# Fitting a nanobody to a GyrI-like domain

A surface that sets acids beside lysines, with aromatic and aliphatic side chains among them, poses a chemical problem: a binder has to cover the nonpolar parts while making up for the water it strips from the charges. Here that surface belonged to a GyrI-like domain-containing protein from an unclassified Oceanotoga, and the binder was a 118-residue nanobody. All structures and effects described here were computed, not measured.

Target sequence: MNMSPKFVRLESFNVLGFRYFGKNENNEISDLWTKFHLEIKKYKEFINKDKIGLCSKANINGDFEYICGIILNEEEKIDLKNMVSKKVISNDYIVFKHVGKVEKLDKTYEEIKKWFINSKVNFDDDYDFEYYGKGYKNDEDDSVIYIYYPIKNEDVLD

Starting nanobody: QVQLVQSGGGLVQAGGSLRLSCAASVRSLSGVSLGWYRQAPGKQRELVADITSDGSTDYADSGKGRFTISRDNAKNTVYLQMNRLKPEDTAVYYCHAWGRYRRRINAWGQGTQVTVSS

Modelled complex:
Amino acid sequence: MNMSPKFVRLESFNVLGFRYFGKNENNEISDLWTKFHLEIKKYKEFINKDKIGLCSKANINGDFEYICGIILNEEEKIDLKNMVSKKVISNDYIVFKHVGKVEKLDKTYEEIKKWFINSKVNFDDDYDFEYYGKGYKNDEDDSVIYIYYPIKNEDVLD
Amino acid sequence: QVQLVQSGGGLVQAGGSLRLSCAASVRSLSGVSLGWYRQAPGKQRELVADITSDGSTDYADSGKGRFTISRDNAKNTVYLQMNRLKPEDTAVYYCHAWGRYRRRINAWGQGTQVTVSS
Repeated sequence: MNMSPKFVRLESFNVLGFRYFGKNENNEISDLWTKFHLEIKKYKEFINKDKIGLCSKANINGDFEYICGIILNEEEKIDLKNMVSKKVISNDYIVFKHVGKVEKLDKTYEEIKKWFINSKVNFDDDYDFEYYGKGYKNDEDDSVIYIYYPIKNEDVLD
Repeated sequence: QVQLVQSGGGLVQAGGSLRLSCAASVRSLSGVSLGWYRQAPGKQRELVADITSDGSTDYADSGKGRFTISRDNAKNTVYLQMNRLKPEDTAVYYCHAWGRYRRRINAWGQGTQVTVSS
């Protein structure tokens, strides 16, 4: 097992961006990111903010919510036309590092599955997110994306 | 919720063969990894074979060289070909679908009994 994830606690934050609801069977989320990047370029003060892909638990029909956007501090109350704002509560996370191109995220997610199967750590399947920070280098082999899973601390301690 | 419907299985003598099938109720298996697990009475569920969305395979030692996993993306189906079956292969076999890169799939099939008589 080559993964060395880290445990972190994050205070609450807001995600401001574009929302998709469905199954993403026709690359709708990729189109959502394209639309979002075109829109956010219009706002000089936001273009350099870190980006996030926030993915909810699927409902009984297999549909899930995905929000691509920028991360705002809790104190930042910004309302942009045609964007949604979603609060992410304070929580504890296990964080996995992806190194490489976005198209290789499938392999990273498979390694994460194996890590959870082989560990005592239980995660909360209510949401997770991809974090695109300073190390993200759009389709380069040394690009970095972090993947955050909320964890169930009480289940682990029992 | 994604449905995984299994078929195949049954009773076979040692040395025989079976082919398990698992069909997924999705429009696309893009970004979806598929696998076969088994559970014998009194034992933990264990991996048998896994195939990622890019076609890479992984096999447990217990079936290596005897079992072959394959996927047919046009039919949204995964298969497990089991040859030279042994009584130790007797278990309930489960298919599993996993998709987390901009997919939200974590589903198990209903299970199918495989019984290998000596």

Numbering runs sequentially along each chain, without an antibody scheme. Each mutant was made from, and compared with, the best design so far, called the reference.

## R27F/S53Y

Predicted affinity was higher for R27F/S53Y, which became the reference. In CDR2, Ser53 had hydrogen-bonded to target Asp106, and the tyrosine packed against that residue instead. In CDR1, Arg27 gave up its hold on target Glu25, and the phenylalanine found no lasting partner. Binder Trp98 also gained contact with target Phe123. The added packing may have outweighed several lost polar contacts, though neither change was tested alone.

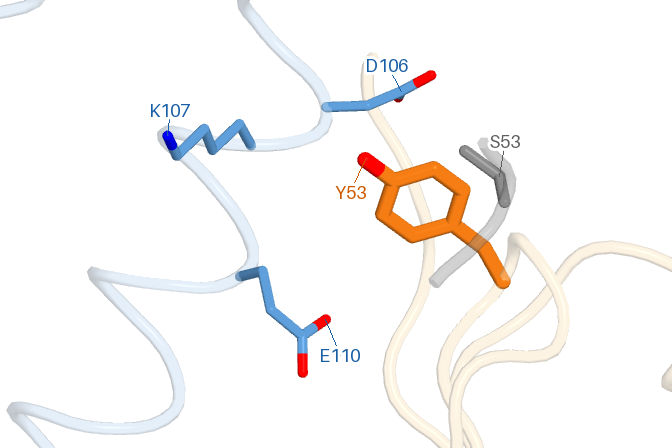
S53Y near target Asp106, Lys107 and Glu110, with the old side chain gray, the new one orange and target residues blue. Each close-up shows one of several predicted models, with close polar atoms joined by dashes; the discussion ignores those that don't recur across predictions.

## D50E/Y101S/R103G

D50E/Y101S/R103G ranked higher and was carried forward. Glu50 in CDR2 kept the aspartate's salt bridge to target Lys113, still close to the like-charged Glu110. In CDR3, Tyr101 had lain against target Leu105, Asp106 and Tyr109, whereas serine made a backbone hydrogen bond to target Asn24. Gly103 lost the arginine's salt bridge to target Glu25 and only grazed the surface. Smaller side chains may have let the loop settle differently, since binder Arg100 now reached target Cys55 and hydrogen-bonded to Tyr109.

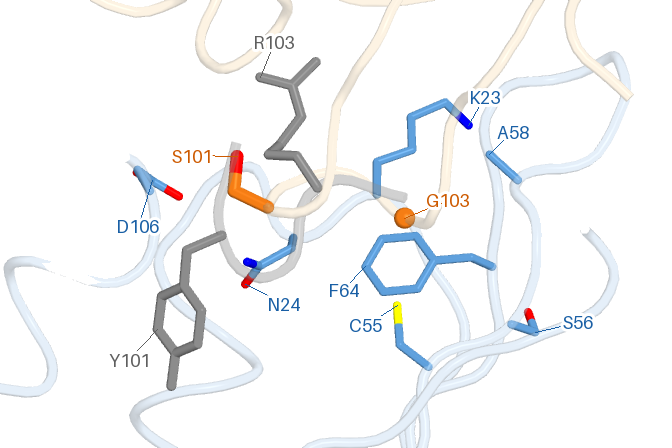
Y101S and R103G with target Asn24, Cys55, Phe64 and Asp106.

## R100F/S101Y/G103N

The three CDR3 changes R100F/S101Y/G103N were predicted to be severely damaging, and no reliable pose emerged. In the reference, Arg100 had formed salt bridges with target Asp128 and Glu130, which phenylalanine cannot do. Added bulk at binder positions 101 and 103 may also have crowded the loop.

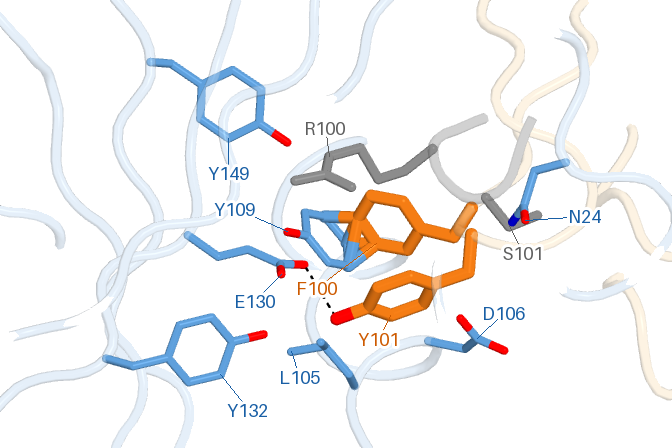
R100F and S101Y with target Asn24, Asp106, Tyr109 and Glu130.

## S33R/R102Y

S33R/R102Y ranked far lower, and its placement was uncertain. Ser33 in CDR1 had hydrogen-bonded to target Glu110, while Arg102 in CDR3 had rested against target Glu25. An arginine near a glutamate looks attractive, but it may not have fitted in a serine's space, and the tyrosine also removed a positive charge beside an acid.

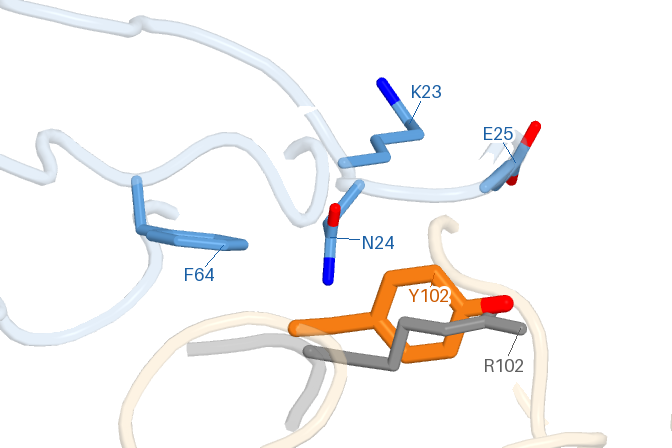
R102Y near target Lys23, Asn24, Glu25 and Phe64.

## S33A/R100S

The calculation strongly disfavored S33A/R100S and gave no dependable complex. Alanine lacks the hydroxyl that Ser33 had offered target Glu110, and serine has neither the reach nor the charge that Arg100 had brought to target Asp128 and Glu130. Either loss could have mattered.

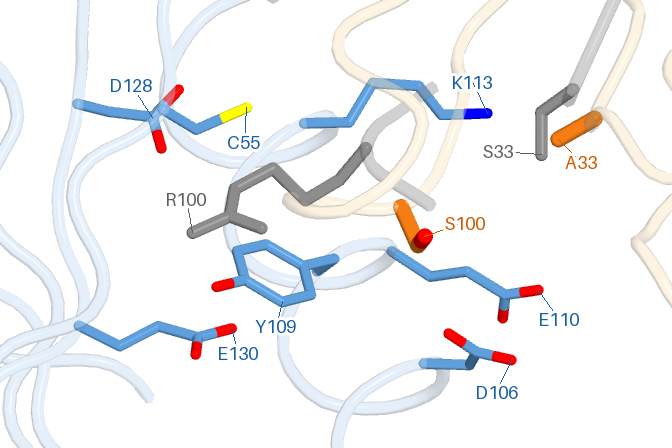
S33A and R100S with target Tyr109, Glu110, Asp128 and Glu130.

## T52N/S101Y

T52N/S101Y was expected to hurt considerably. Thr52 in CDR2 had packed against target Glu110, which the asparagine only brushed. Tyr101 returned to target Leu105, Asp106 and Tyr109 but gave up the serine's backbone bond to Asn24. Refilling that patch was not enough to offset whatever the pair cost.

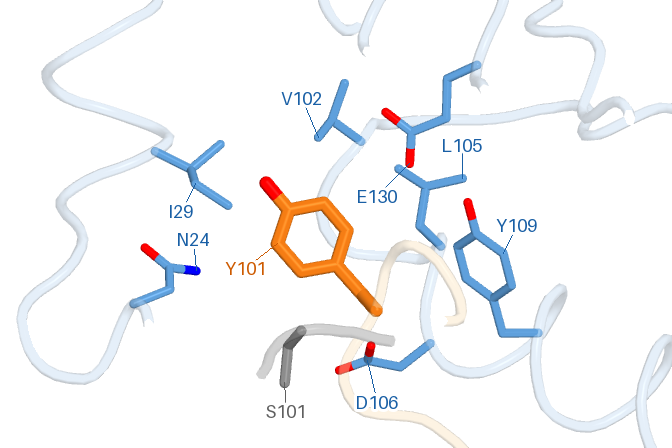
S101Y among target Asn24, Leu105, Asp106 and Tyr109.

## F27R/R104N

F27R/R104N was predicted to be advantageous and became the reference. The restored Arg27 formed a salt bridge with target Glu25, despite lying against Lys23. In CDR3, Asn104 surrendered the arginine's salt bridges to target Asp125 and Asp128, but hydrogen-bonded to Asp128 and kept the main-chain pairing with target Ser56 and Ala58. The binder's framework also gained hydrogen bonds to the backbone of target Ile60. Those salt bridges thus appeared dispensable, although the gain could not be assigned to one change.

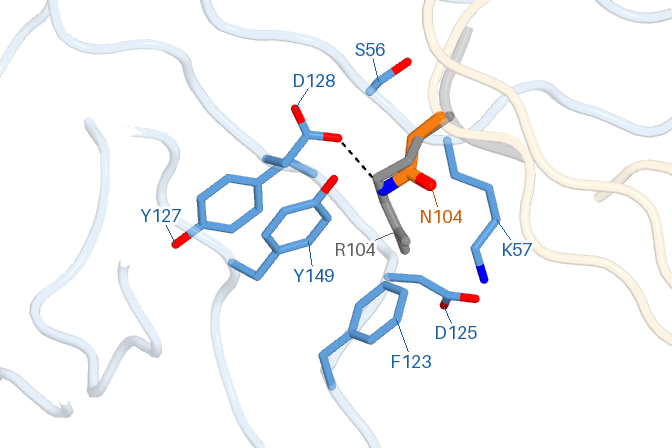
R104N with target Ser56, Phe123, Asp125 and Asp128.

## Y53A/R100G

Predicted affinity was much lower with Y53A/R100G. Tyr53 had covered target Asp106, Lys107 and Glu110 and hydrogen-bonded to the Lys107 backbone, whereas alanine scarcely reached Glu110. Glycine left only a glancing contact with target Tyr109 in place of Arg100's network. New contacts from binder Ser101 did not compensate.

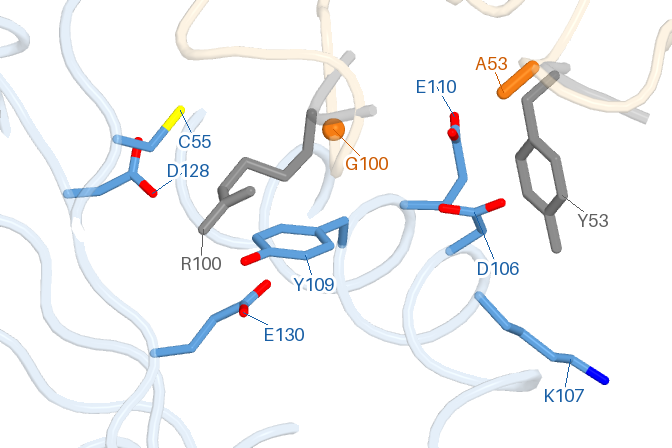
Y53A and R100G with target Asp106, Lys107, Tyr109, Glu110 and Asp128.

## R27G/N104V

R27G/N104V was predicted to be tolerated, ranking about level with the reference, which was kept. Gly27 lost the salt bridge to target Glu25 and took over a backbone bond to target Ile60 from the framework. Val104 traded the hydrogen bond to target Asp128 for packing against Cys55, Phe123 and Tyr127. Its main chain still paired with target Ser56 and Ala58, suggesting that this position served largely through its backbone.

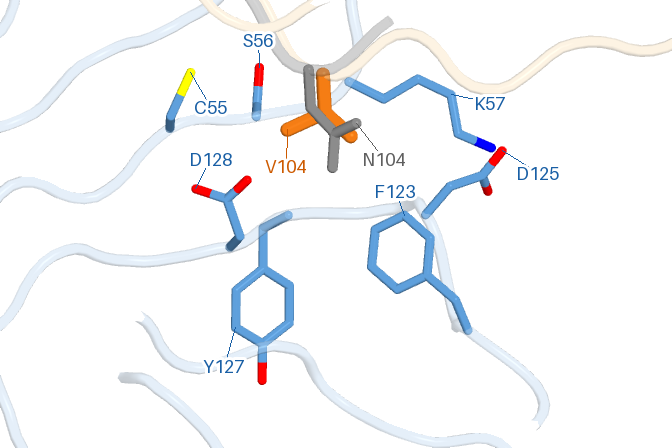
N104V with target Cys55, Ser56, Phe123 and Tyr127.

## R100L/R102S

R100L/R102S ranked far below the reference and could not be placed reliably. Leucine could mimic the aliphatic stem of Arg100 but not its pairing with target Asp128 and Glu130. Arg102 had lain along target Asn24 and Glu25, so CDR3 lost two positive charges that had both faced acids.

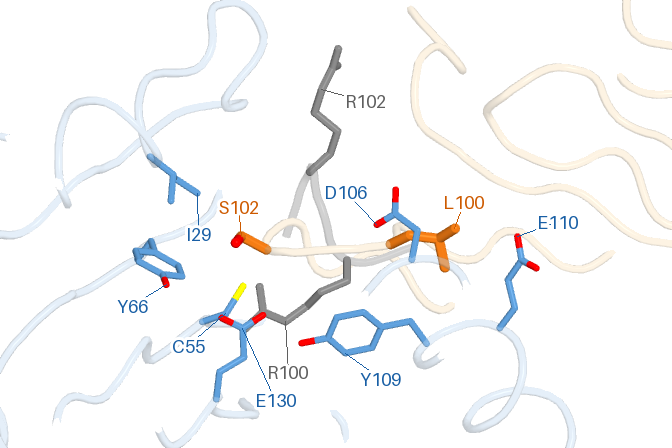
R100L and R102S with target Cys55, Tyr66, Tyr109 and Glu130.

## R27D/E50Q/R102D

R27D/E50Q/R102D was disfavored by the calculation, and the pose shifted. Asp27 paired with target Lys23 instead of Glu25 but came near Asp63. Gln50 replaced the salt bridge to target Lys113 with hydrogen bonds to Lys113 and Glu110. Asp102 left target Asn24 and Glu25 for Cys55, Tyr109 and Asp128. Putting carboxylates beside target acids was a plausible cost.

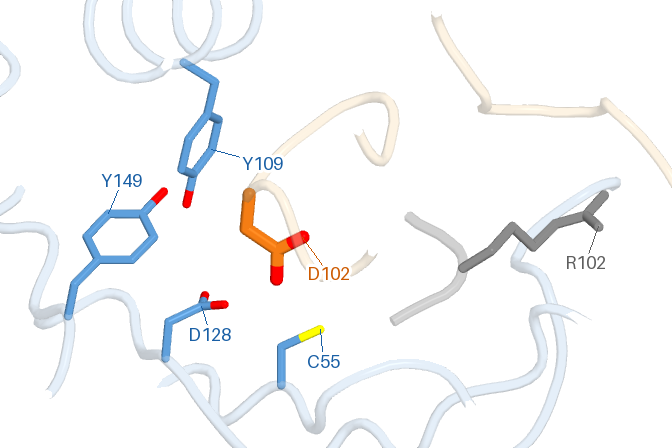
R102D with target Cys55, Tyr109, Asp128 and Tyr149, the old binder laid onto the new pose.

## H96Y/S101I

H96Y/S101I was expected to hurt a great deal. In CDR3, Tyr96 kept the histidine's contact with target Lys113 and added Ile117, while Ile101 kept the backbone bond to target Asn24 and added packing on Asp106. These local gains did not explain the result. However, binder Thr52 lost target Glu110 and Tyr53 lost Lys107, so the extra bulk may have displaced CDR2.

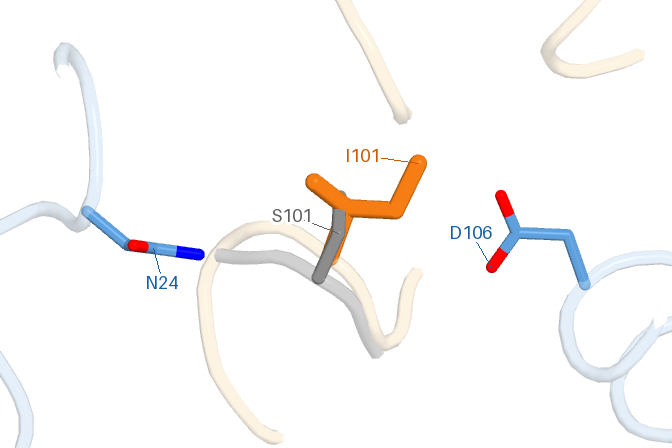
S101I with target Asn24 and Asp106.

## H96E/R100M

For H96E/R100M, predicted affinity was far lower and the binding mode was unresolved. A glutamate might have paired with target Lys113, against which His96 had packed, but there was no trustworthy pose to show it. Methionine is long and flexible like Arg100, yet offers no charge to target Asp128 and Glu130.

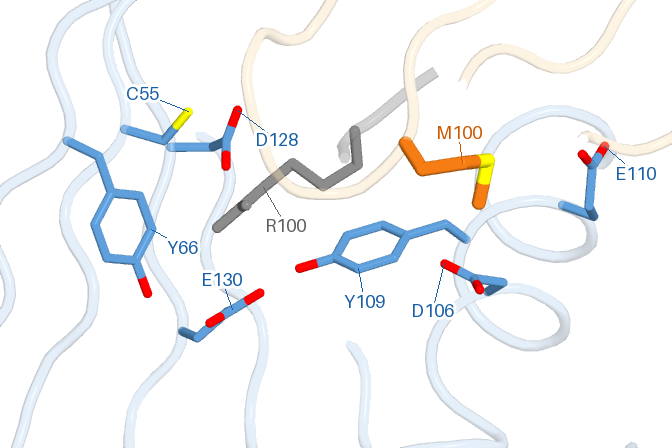
R100M with target Cys55, Tyr109, Asp128 and Glu130.

## R100W/N104R

R100W/N104R was predicted to be highly damaging. Trp100 lay on target Asp106 and Tyr109, without the arginine's salt bridges. Arg104 kept its main-chain pairing and took over part of Arg100's role, bonding to target Tyr109 and Asp128, but not Glu130. CDR2 also lost contacts with target Lys107 and Glu110. An arginine supplied from position 104 apparently could not stand in.

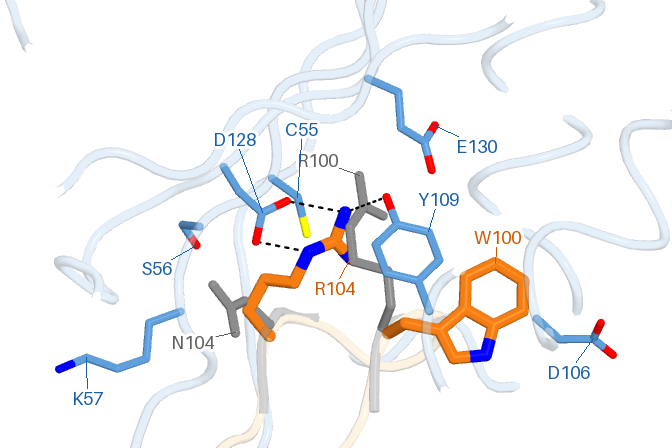
R100W and N104R with target Asp106, Tyr109, Asp128 and Glu130.

## T52G/R100W/N106R

The calculation heavily disfavored T52G/R100W/N106R and found no convincing pose. Glycine removed the Thr52 side chain that had met target Glu110, and tryptophan again removed Arg100's charge. In CDR3, arginine replaced an Asn106 that had packed against target Phe123. Their separate costs could not be told apart.

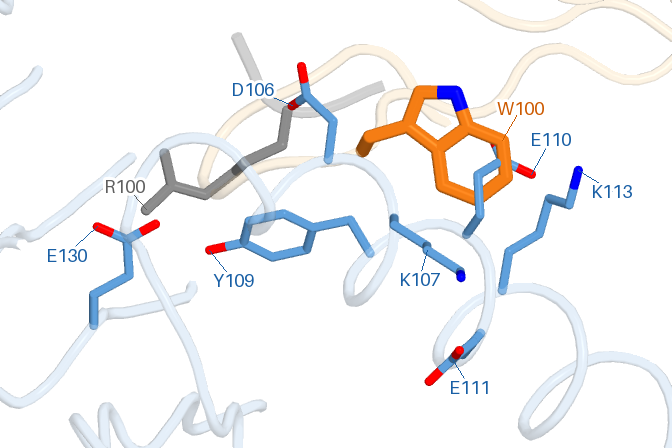
R100W with target Asp106, Tyr109, Glu110 and Glu130, the mutant laid onto the earlier design's pose.

## E50Y/Y53N

E50Y/Y53N ranked much lower. Tyr50 exchanged the salt bridge to target Lys113 for packing and a hydrogen bond with Lys114. Asn53 made no persistent contact where the tyrosine had spanned target Asp106, Lys107 and Glu110, and binder Thr52 lost Glu110 too. CDR2 seemed to have lost much of its grip on the helix.

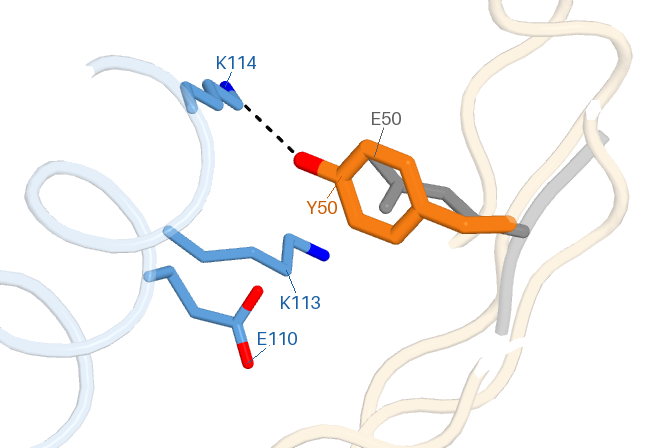
E50Y with target Glu110, Lys113 and Lys114.

## The final design

The best design was the reference established by F27R/R104N. It differed from the start by D50E/S53Y/Y101S/R103G/R104N, ranked far higher and had a confidently predicted interface.

Final nanobody: QVQLVQSGGGLVQAGGSLRLSCAASVRSLSGVSLGWYRQAPGKQRELVAEITYDGSTDYADSGKGRFTISRDNAKNTVYLQMNRLKPEDTAVYYCHAWGRSRGNINAWGQGTQVTVSS

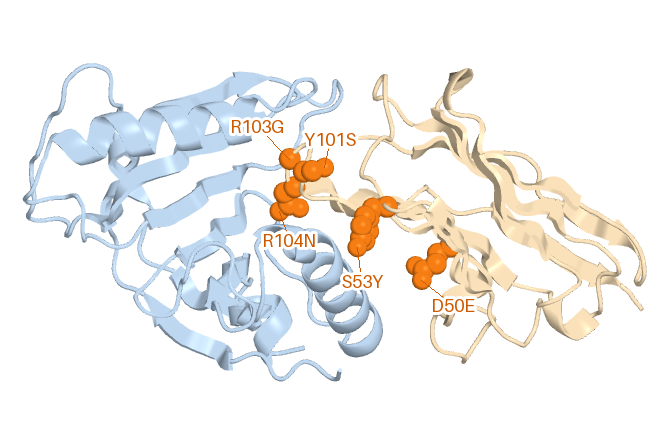
The final complex, with the target pale blue, the binder pale orange and side chains that differ from the start as orange spheres.

## What this target wants

The predictions favored, above all, an arginine at binder position 100, packed against target Cys55 and Tyr109 and paired with Asp128 and Glu130. Every mutant lacking it ranked far lower, although each carried other changes too.

Along the target helix, the favored binder offered a tyrosine at 53 over Asp106 and Lys107, Ser33 and Thr52 against Glu110, and an acid at 50 for Lys113. Binder His96 and Trp98 also packed on this helix, though the tryptophan was never varied.

Within CDR3, the calculation preferred small residues at 101 and 103, an arginine at 102 beside target Glu25, and a compact asparagine or valine at 104, its backbone paired with target Ser56 and Ala58. Binder position 27 appeared permissive. The predictions argued against stripping the charge from 100 or 102, shrinking 53, placing acids beside the target's acids, and adding bulk at 96 or 101 merely to gain contacts.